Q: The target is a bacterial Knr4/Smi1-like domain-containing protein, with the sequence MSVNIEKIIQLQKRLNVIFPQLYFDFLCEIEDGDVFEVEGSGICIYSCSDLEERNQTYQINEFEPNYFLIGQDGDLGYFVKTDSPDDNSIFSNDLGALGSLEMKKEANDIFDFAKGILLIDR

The starting minibinder is QYRFAAYDFVRHVMRDLYPDPEVRLISAEPIPGRKRWFNLDLEVYDGGRLVERHTLREPGRRVRR

Structure prediction before any mutation:
């Protein structure tokens, strides 16, 4: 079952965030209530129903206020920016060291990320 | 067998409060209807004394062994 778009809009309003457009589109396409598993890896991408609780658990608003947690692979968290809606990039950081390390850009957008199309650092 | 990122994160946060915190995973109970999701009970010790308890929900990453 696809998620109701209004649910995503209400989430953004409640959390005072603006998701990158491609991430918003991705949330509309996946089933709400289950994680999206990236094939060939341990990466889980959260659905809309999990997003608020996941960001609360890791205190993202406190440790990384300009990012939003969208998935994880064990201790490695994956993020979008919330202060730049034109930037669809996906980032990673160590959930056990939030606030201490620089974000690493992993993909140009969530659709590439979900297919395992990752960037090589320049 | 499953690993949980919340274990390392709780230790990270506790280092601001305690010089050598030990985090113990007391239980990991599957959440009905949620594949790979668990209710975790954690305890934090400092110097052998219980100083914190935490209850969290967390997806597990399967560990082969």
């Amino acid at each position: 079952m696809s998620v109701n778009i209004e649910k995503i809009i209400q989430l953004q309003k409640r959390l005072n965030v603006i998701f990158p457009q491609l991430y918003f589109d991705f949330l509309c396409e996946i089933e709400d209530g289950d994680v999206f598993e990236v094939e060939g890896s341990g990466i889980c991408i959260y659905s809309c129903s999990d997003l608020e609780e996941r960001n609360q658990t890791y205190q993202i608003n406190e440790f990384e206020p300009n990012y939003f947690l969208i998935g994880q692979d064990g201790d490695l968290g994956y993020f979008v920016k919330t202060d730049s809606p034109d930037d669809n990039s996906i980032f990673s950081n160590d959930l056990g060291a939030l606030g201490s390390l620089e974000m690493k850009k992993e993909a140009n957008d969530i659709f590439d990320f979900a297919k395992g199309i990752l960037l090589i650092d320049r | 067998q499953y690993r949980f990122a919340a274990y390392d994160f709780v230790r990270h946060v506790m280092r601001d409060l305690y010089p050598d915190p030990e985090v113990r995973l007391i239980s990991a109970e599957p959440i009905p209807g949620r594949k790979r999701w668990f209710n975790l009970d954690l305890e934090v010790y400092d110097g052998g004394r219980l100083v914190e308890r935490h209850t969290l929900r967390e997806p597990g990453r399967r560990v082969r062994r």

A: All structures and binding outcomes here are computed, not measured.

Q: The first step is D8N. In the binder's helix, D8 sits near the target's D75, another negative charge. What is the expected outcome?

A: Probably improved binding. N8 hydrogen-bonds to D75, so a neutral amide likely turns repulsion into attraction. This becomes the working design.

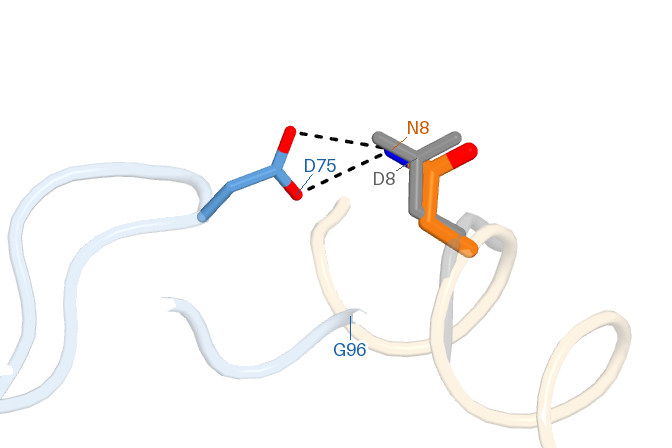
D8N near the target's D75 and G96, with the old side chain gray, the new one orange and target residues blue. Here and below, any dashes link polar atoms that lie close in one sampled model; the description keeps to bonds found in a majority of the models.

Q: Next is W37D+P59L, in the binder's second and third strands. W37 rests against the target's V35 and R54, and P59 against its Q72. True or false: predicted binding weakens.

A: False; it is predicted to bind better, and both substitutions carry forward. D37 forms a salt bridge with R54, though near the target's negative D50. L59 reaches the target's V35, Y46, R54 and Q72. Leucine's broader packing may help, but neither substitution is tested alone.

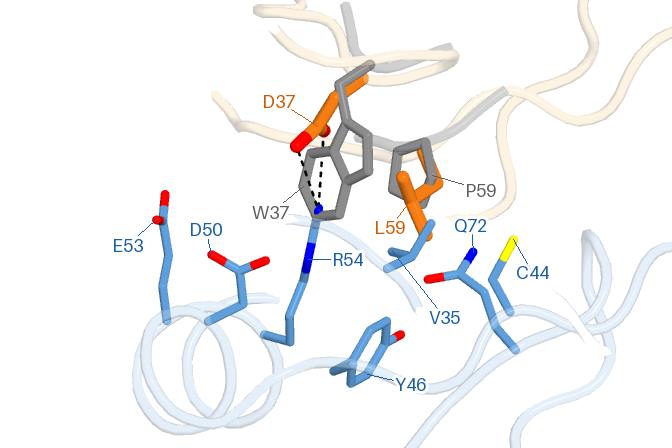
W37D+P59L with the target's V35, Y46, D50, R54 and Q72.

Q: On the binder's third strand, R57 pairs with the target's D50 and E53 and makes a backbone hydrogen bond with its R54. Neighboring E58 hydrogen-bonds to the target's Y58 and Q72. Is R57Y+E58D an upgrade?

A: No, a large predicted downgrade, with no reliable binding pose. Tyrosine lacks arginine's charge and aspartate has less reach than glutamate; either could matter.

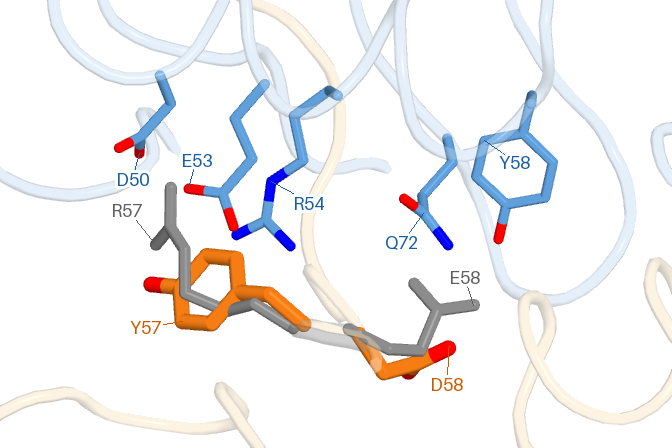
R57Y+E58D overlaid on the earlier pose, near the target's D50, E53, R54 and Y58.

Q: What is expected of E58R alone, replacing the binder glutamate that bonds to the target's Y58 and Q72?

A: Probably greatly diminished binding, and the model cannot place the binder with confidence. Arginine likely loses those hydrogen bonds while bringing positive charge near the target's R54.

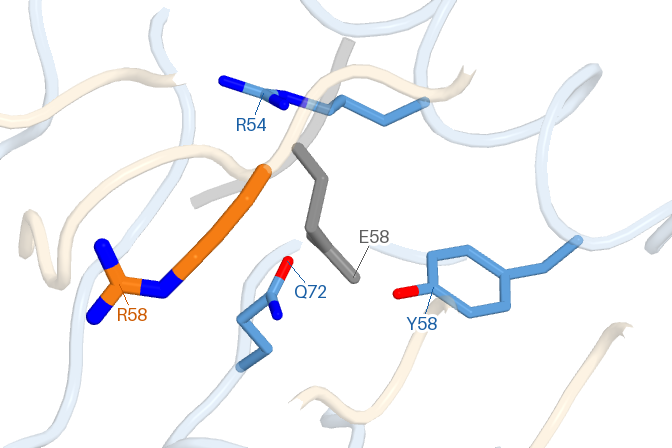
E58R overlaid on the earlier pose, near the target's R54, Y58 and Q72.

Q: The binder's loop residue F4 only grazes the target's D75. True or false: with F4Y, it binds less well than the working design.

A: True, predicted binding is far worse. Y4 finds no consistent partner, and the binder's F9 and H12 lose contact with the target's L98. Local contacts don't explain why one hydroxyl costs so much.

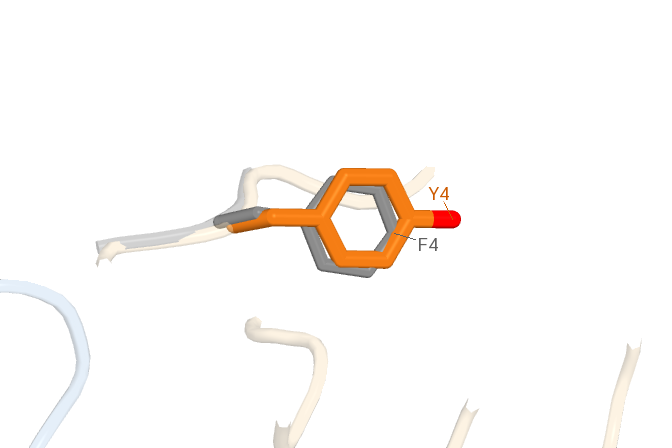
F4Y, with no target residue close enough to be drawn.

Q: In the binder's helix, A6 makes a backbone hydrogen bond with the target's Y58. Is A6R an upgrade?

A: No, a steep downgrade in the prediction. R6 lies against the target's T57 and Y58, but the backbone bond disappears, as does the binder's F9 contact with target L98. The long side chain may shift the helix.

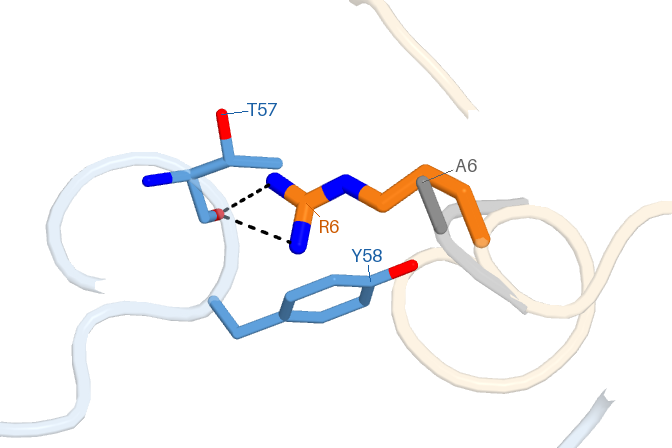
A6R beside the target's T57 and Y58.

Q: Further along the helix, the binder's H12 touches the target's G96 and A97 and hydrogen-bonds to the backbone of G96 and L98. What is the expected outcome of H12L?

A: Probably diminished binding. L12 merely rests on G96. Leucine's side chain cannot hydrogen-bond, which likely makes it a poor partner for this exposed loop backbone.

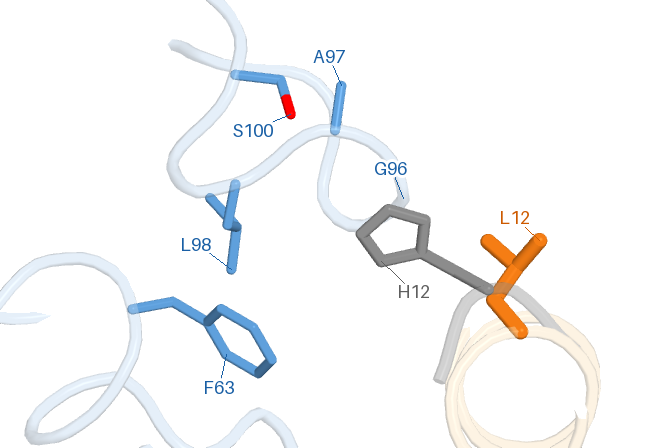
H12L with the target's G96, A97 and L98.

Q: The binder's loop residue R34 bonds to the target's G33 backbone and forms a salt bridge with its D50, though close to its positive R54. True or false: R34H weakens predicted binding.

A: True, and by a lot. H34 keeps the G33 bond, but the D50 bridge goes, as does one between binder R36 and target E37. Histidine, shorter and mostly neutral, seems unable to replace arginine's charge.

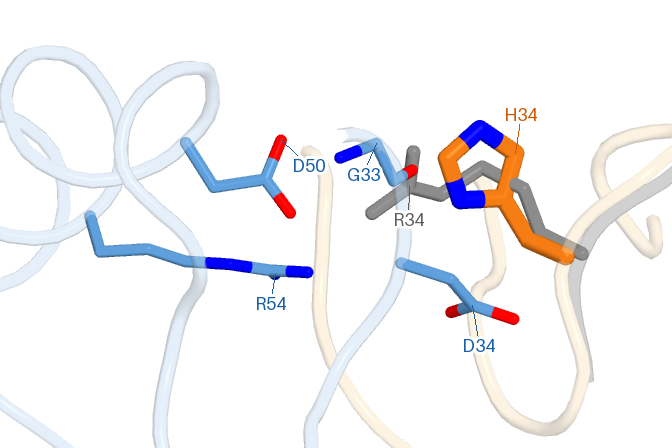
R34H near the target's G33, D50 and R54.

Q: The binder's helix residue A5 nestles against the target's Y58 and D75, while R34 holds the target's G33 and D50. Is A5E+R34P an upgrade?

A: No, a severe predicted downgrade, without a trustworthy pose. Glutamate could repel D75, and proline cannot form a salt bridge with D50, but their effects can't be separated.

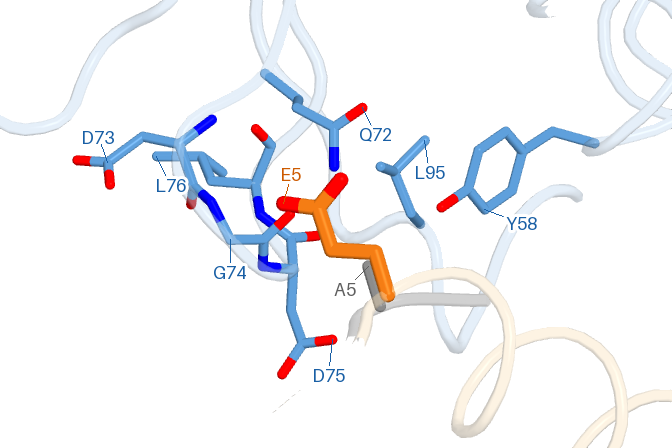
A5E overlaid on the earlier pose, near the target's Y58, D75 and L95.

Q: In a binder loop, R61 lies against the target's D73 and G74, forming a salt bridge with D73. What is expected of R61Q?

A: Probably diminished binding. Q61 still touches G74 and hydrogen-bonds to D73, but a neutral partner likely holds that acid less firmly. Binder R36 also loses its bridge to target E37.

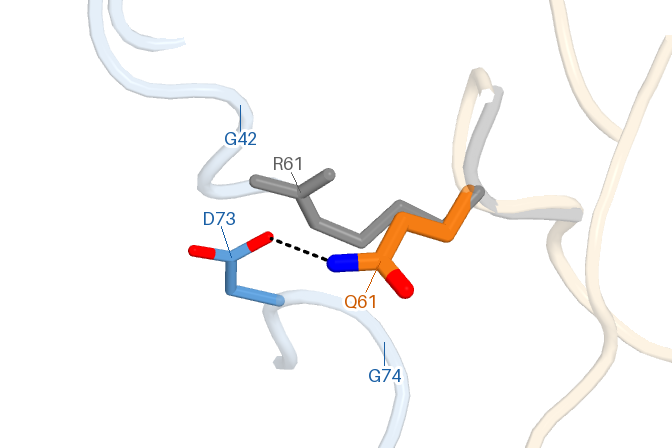
R61Q beside the target's D73 and G74.

Q: Now F4K+F9Y. The binder's F4 brushes the target's D75, and its helix residue F9 sits among the target's Y58, Q59, F63 and L98. True or false: predicted binding drops.

A: True, it drops sharply. K4 makes no lasting contact. Y9 hydrogen-bonds to Q59 and the Y58 backbone but leaves F63 and L98, and the binder's H12 and V13 lose contacts too. The helix may be displaced, though either substitution could be responsible.

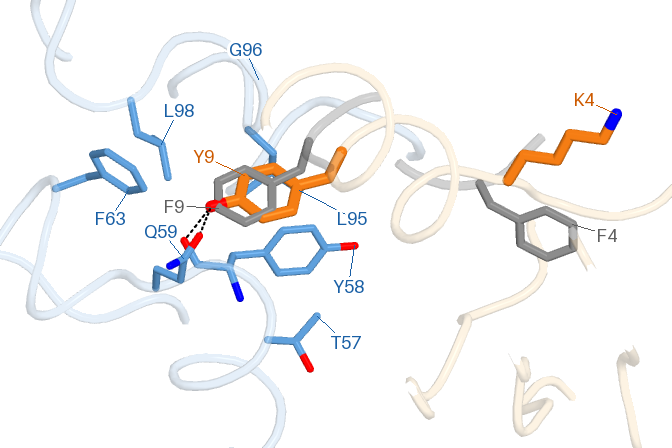
F4K+F9Y with the target's Y58, Q59, F63 and L98.

Q: The binder's F9 occupies that same pocket, and its D37 pairs with the target's R54, close to the target's D50. Is F9H+D37W an upgrade?

A: Yes, a predicted upgrade, and both join the working design. H9 rests on the target's Y58 and F63 and hydrogen-bonds to its Q59. The restored W37 covers D50 and R54, and binder E58 regains a salt bridge with R54. A compact polar ring and relief of repulsion near D50 could each contribute.

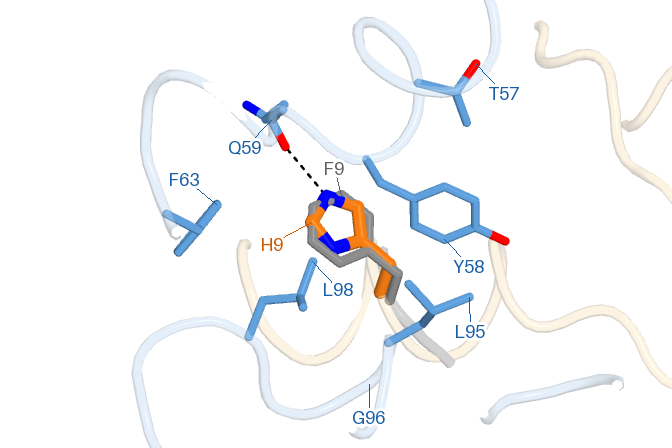
F9H with the target's Y58, Q59, F63 and L98.

Q: The binder's loop residue K35 skims the target's E37, while its E58 engages the target's R54 and Y58. What is the expected outcome of K35Q+E58R?

A: Probably much weaker binding, with no dependable pose. E58R did this alone earlier, so the charge reversal facing R54 is the likely cause. The effect of K35Q stays unknown.

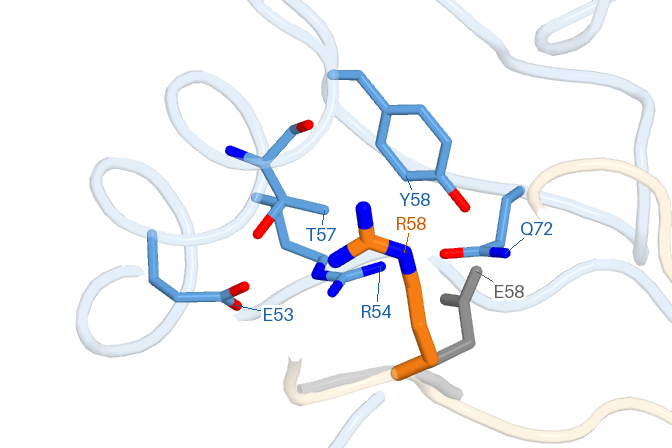
E58R overlaid on the earlier pose, near the target's R54, T57 and Y58.

Q: The binder's N8 hydrogen-bonds to the target's D75. True or false: N8H makes it bind less well.

A: False; it is predicted to bind about as well, and N8 stays. H8 has only glancing contact with the target's D75 and G96. This suggests that removing the original negative charge mattered more than gaining the hydrogen bond.

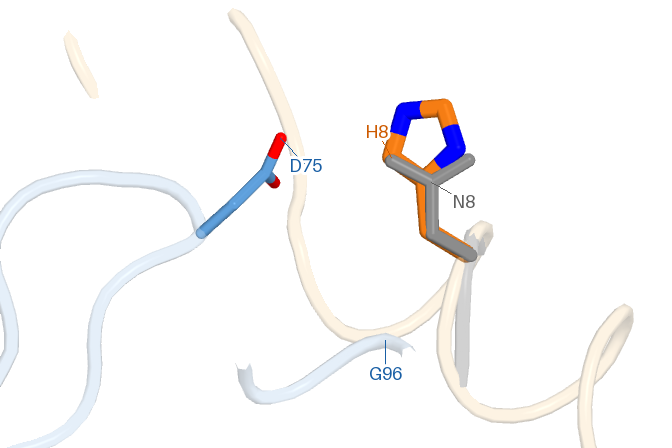
N8H near the target's D75 and G96.

Q: The binder's A5 is tucked against the target's Y58, D75 and L95, and its R34 bonds to the target's G33 and D50. Is A5E+R34H an upgrade?

A: No, a major predicted downgrade. E5 presses its negative charge against D75, H34 hardly reaches G33, and binder A6 loses its backbone bond to Y58. R34H was already costly alone, so harm from A5E is plausible but unproven.

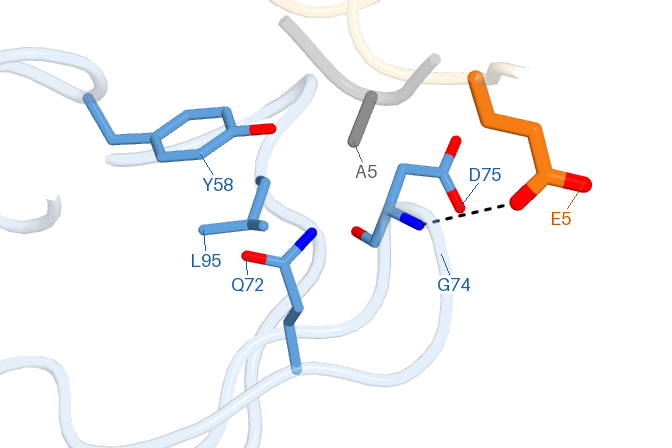
A5E among the target's Y58, D75 and L95.

Q: What is expected of R61K, where the binder's arginine pairs with the target's D73 and touches its G74?

A: Probably improved binding, so K61 enters the working design. It keeps the salt bridge and the G74 contact. Together with R61Q, this suggests positive charge matters here, though the contacts don't show why lysine beats arginine.

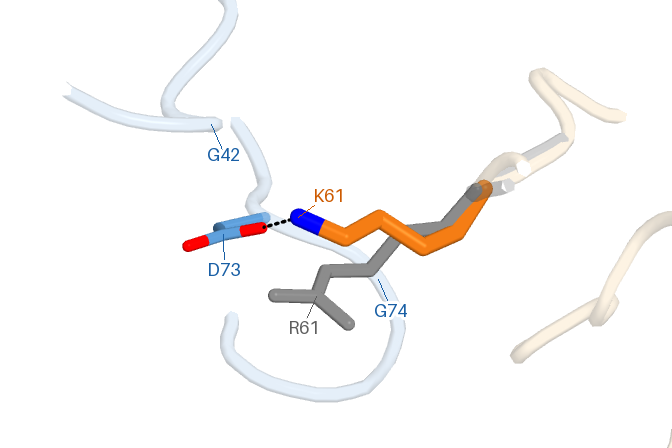
R61K beside the target's D73 and G74.

Q: On the binder's third strand, R57 touches the target's E53 and makes a backbone bond with its R54, while L59 leans on the target's C44 and Q72. True or false: R57D+L59H lowers predicted binding.

A: True, greatly, and no convincing pose emerges. Aspartate may repel E53, and histidine may suit leucine's spot poorly; the blame can't be divided.

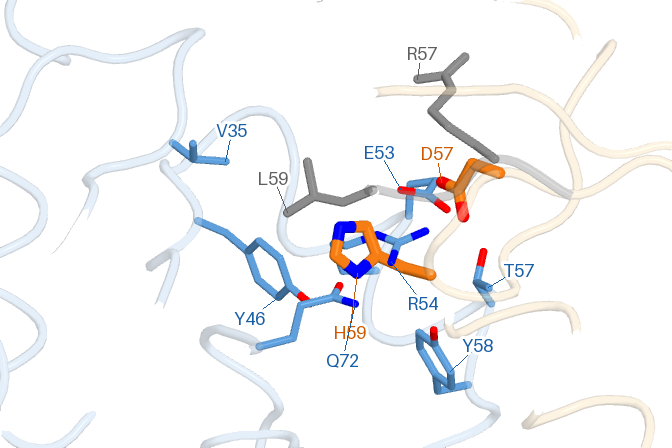
R57D+L59H overlaid on the earlier pose, near the target's Y46, E53, R54 and Q72.

Q: Which design comes out best?

A: The one carrying D8N+F9H+P59L+R61K, predicted to bind far better than the start, with a confidently modelled interface: QYRFAAYNHVRHVMRDLYPDPEVRLISAEPIPGRKRWFNLDLEVYDGGRLVERHTLRELGKRVRR

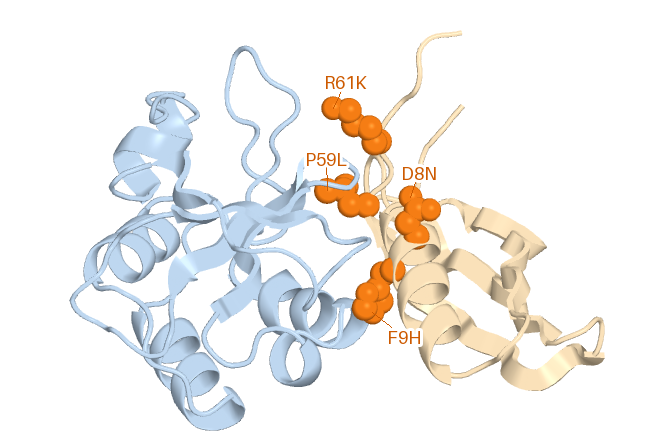
The final complex, with the target pale blue, the binder pale orange and side chains that differ from the start as orange spheres.

Q: What does this target want from a binder?

A: Along the binder's helix, the predictions favor small residues at 5 and 6 against the target's Y58, and a neutral residue at 8 beside its D75. Histidines suit 9 and 12, the first meeting the target's Y58, Q59 and F63, the second its G96 to L98 loop. V13 adds nonpolar contact with F63.

Elsewhere, they favor positive side chains facing target acids: R34 at D50, K61 at D73 and probably R57 near E53. Binder E58 complements the target's R54 and Y58. W37 over the target's D50 and R54, and L59 against its C44 and Q72, supply packing, though neither is tested alone.

The predictions disfavor acids near the target's D75, arginine at binder positions 6 or 58, leucine at 12, and losing the charge at 34 or 61. They also favor keeping the binder's F4, although it scarcely meets the target.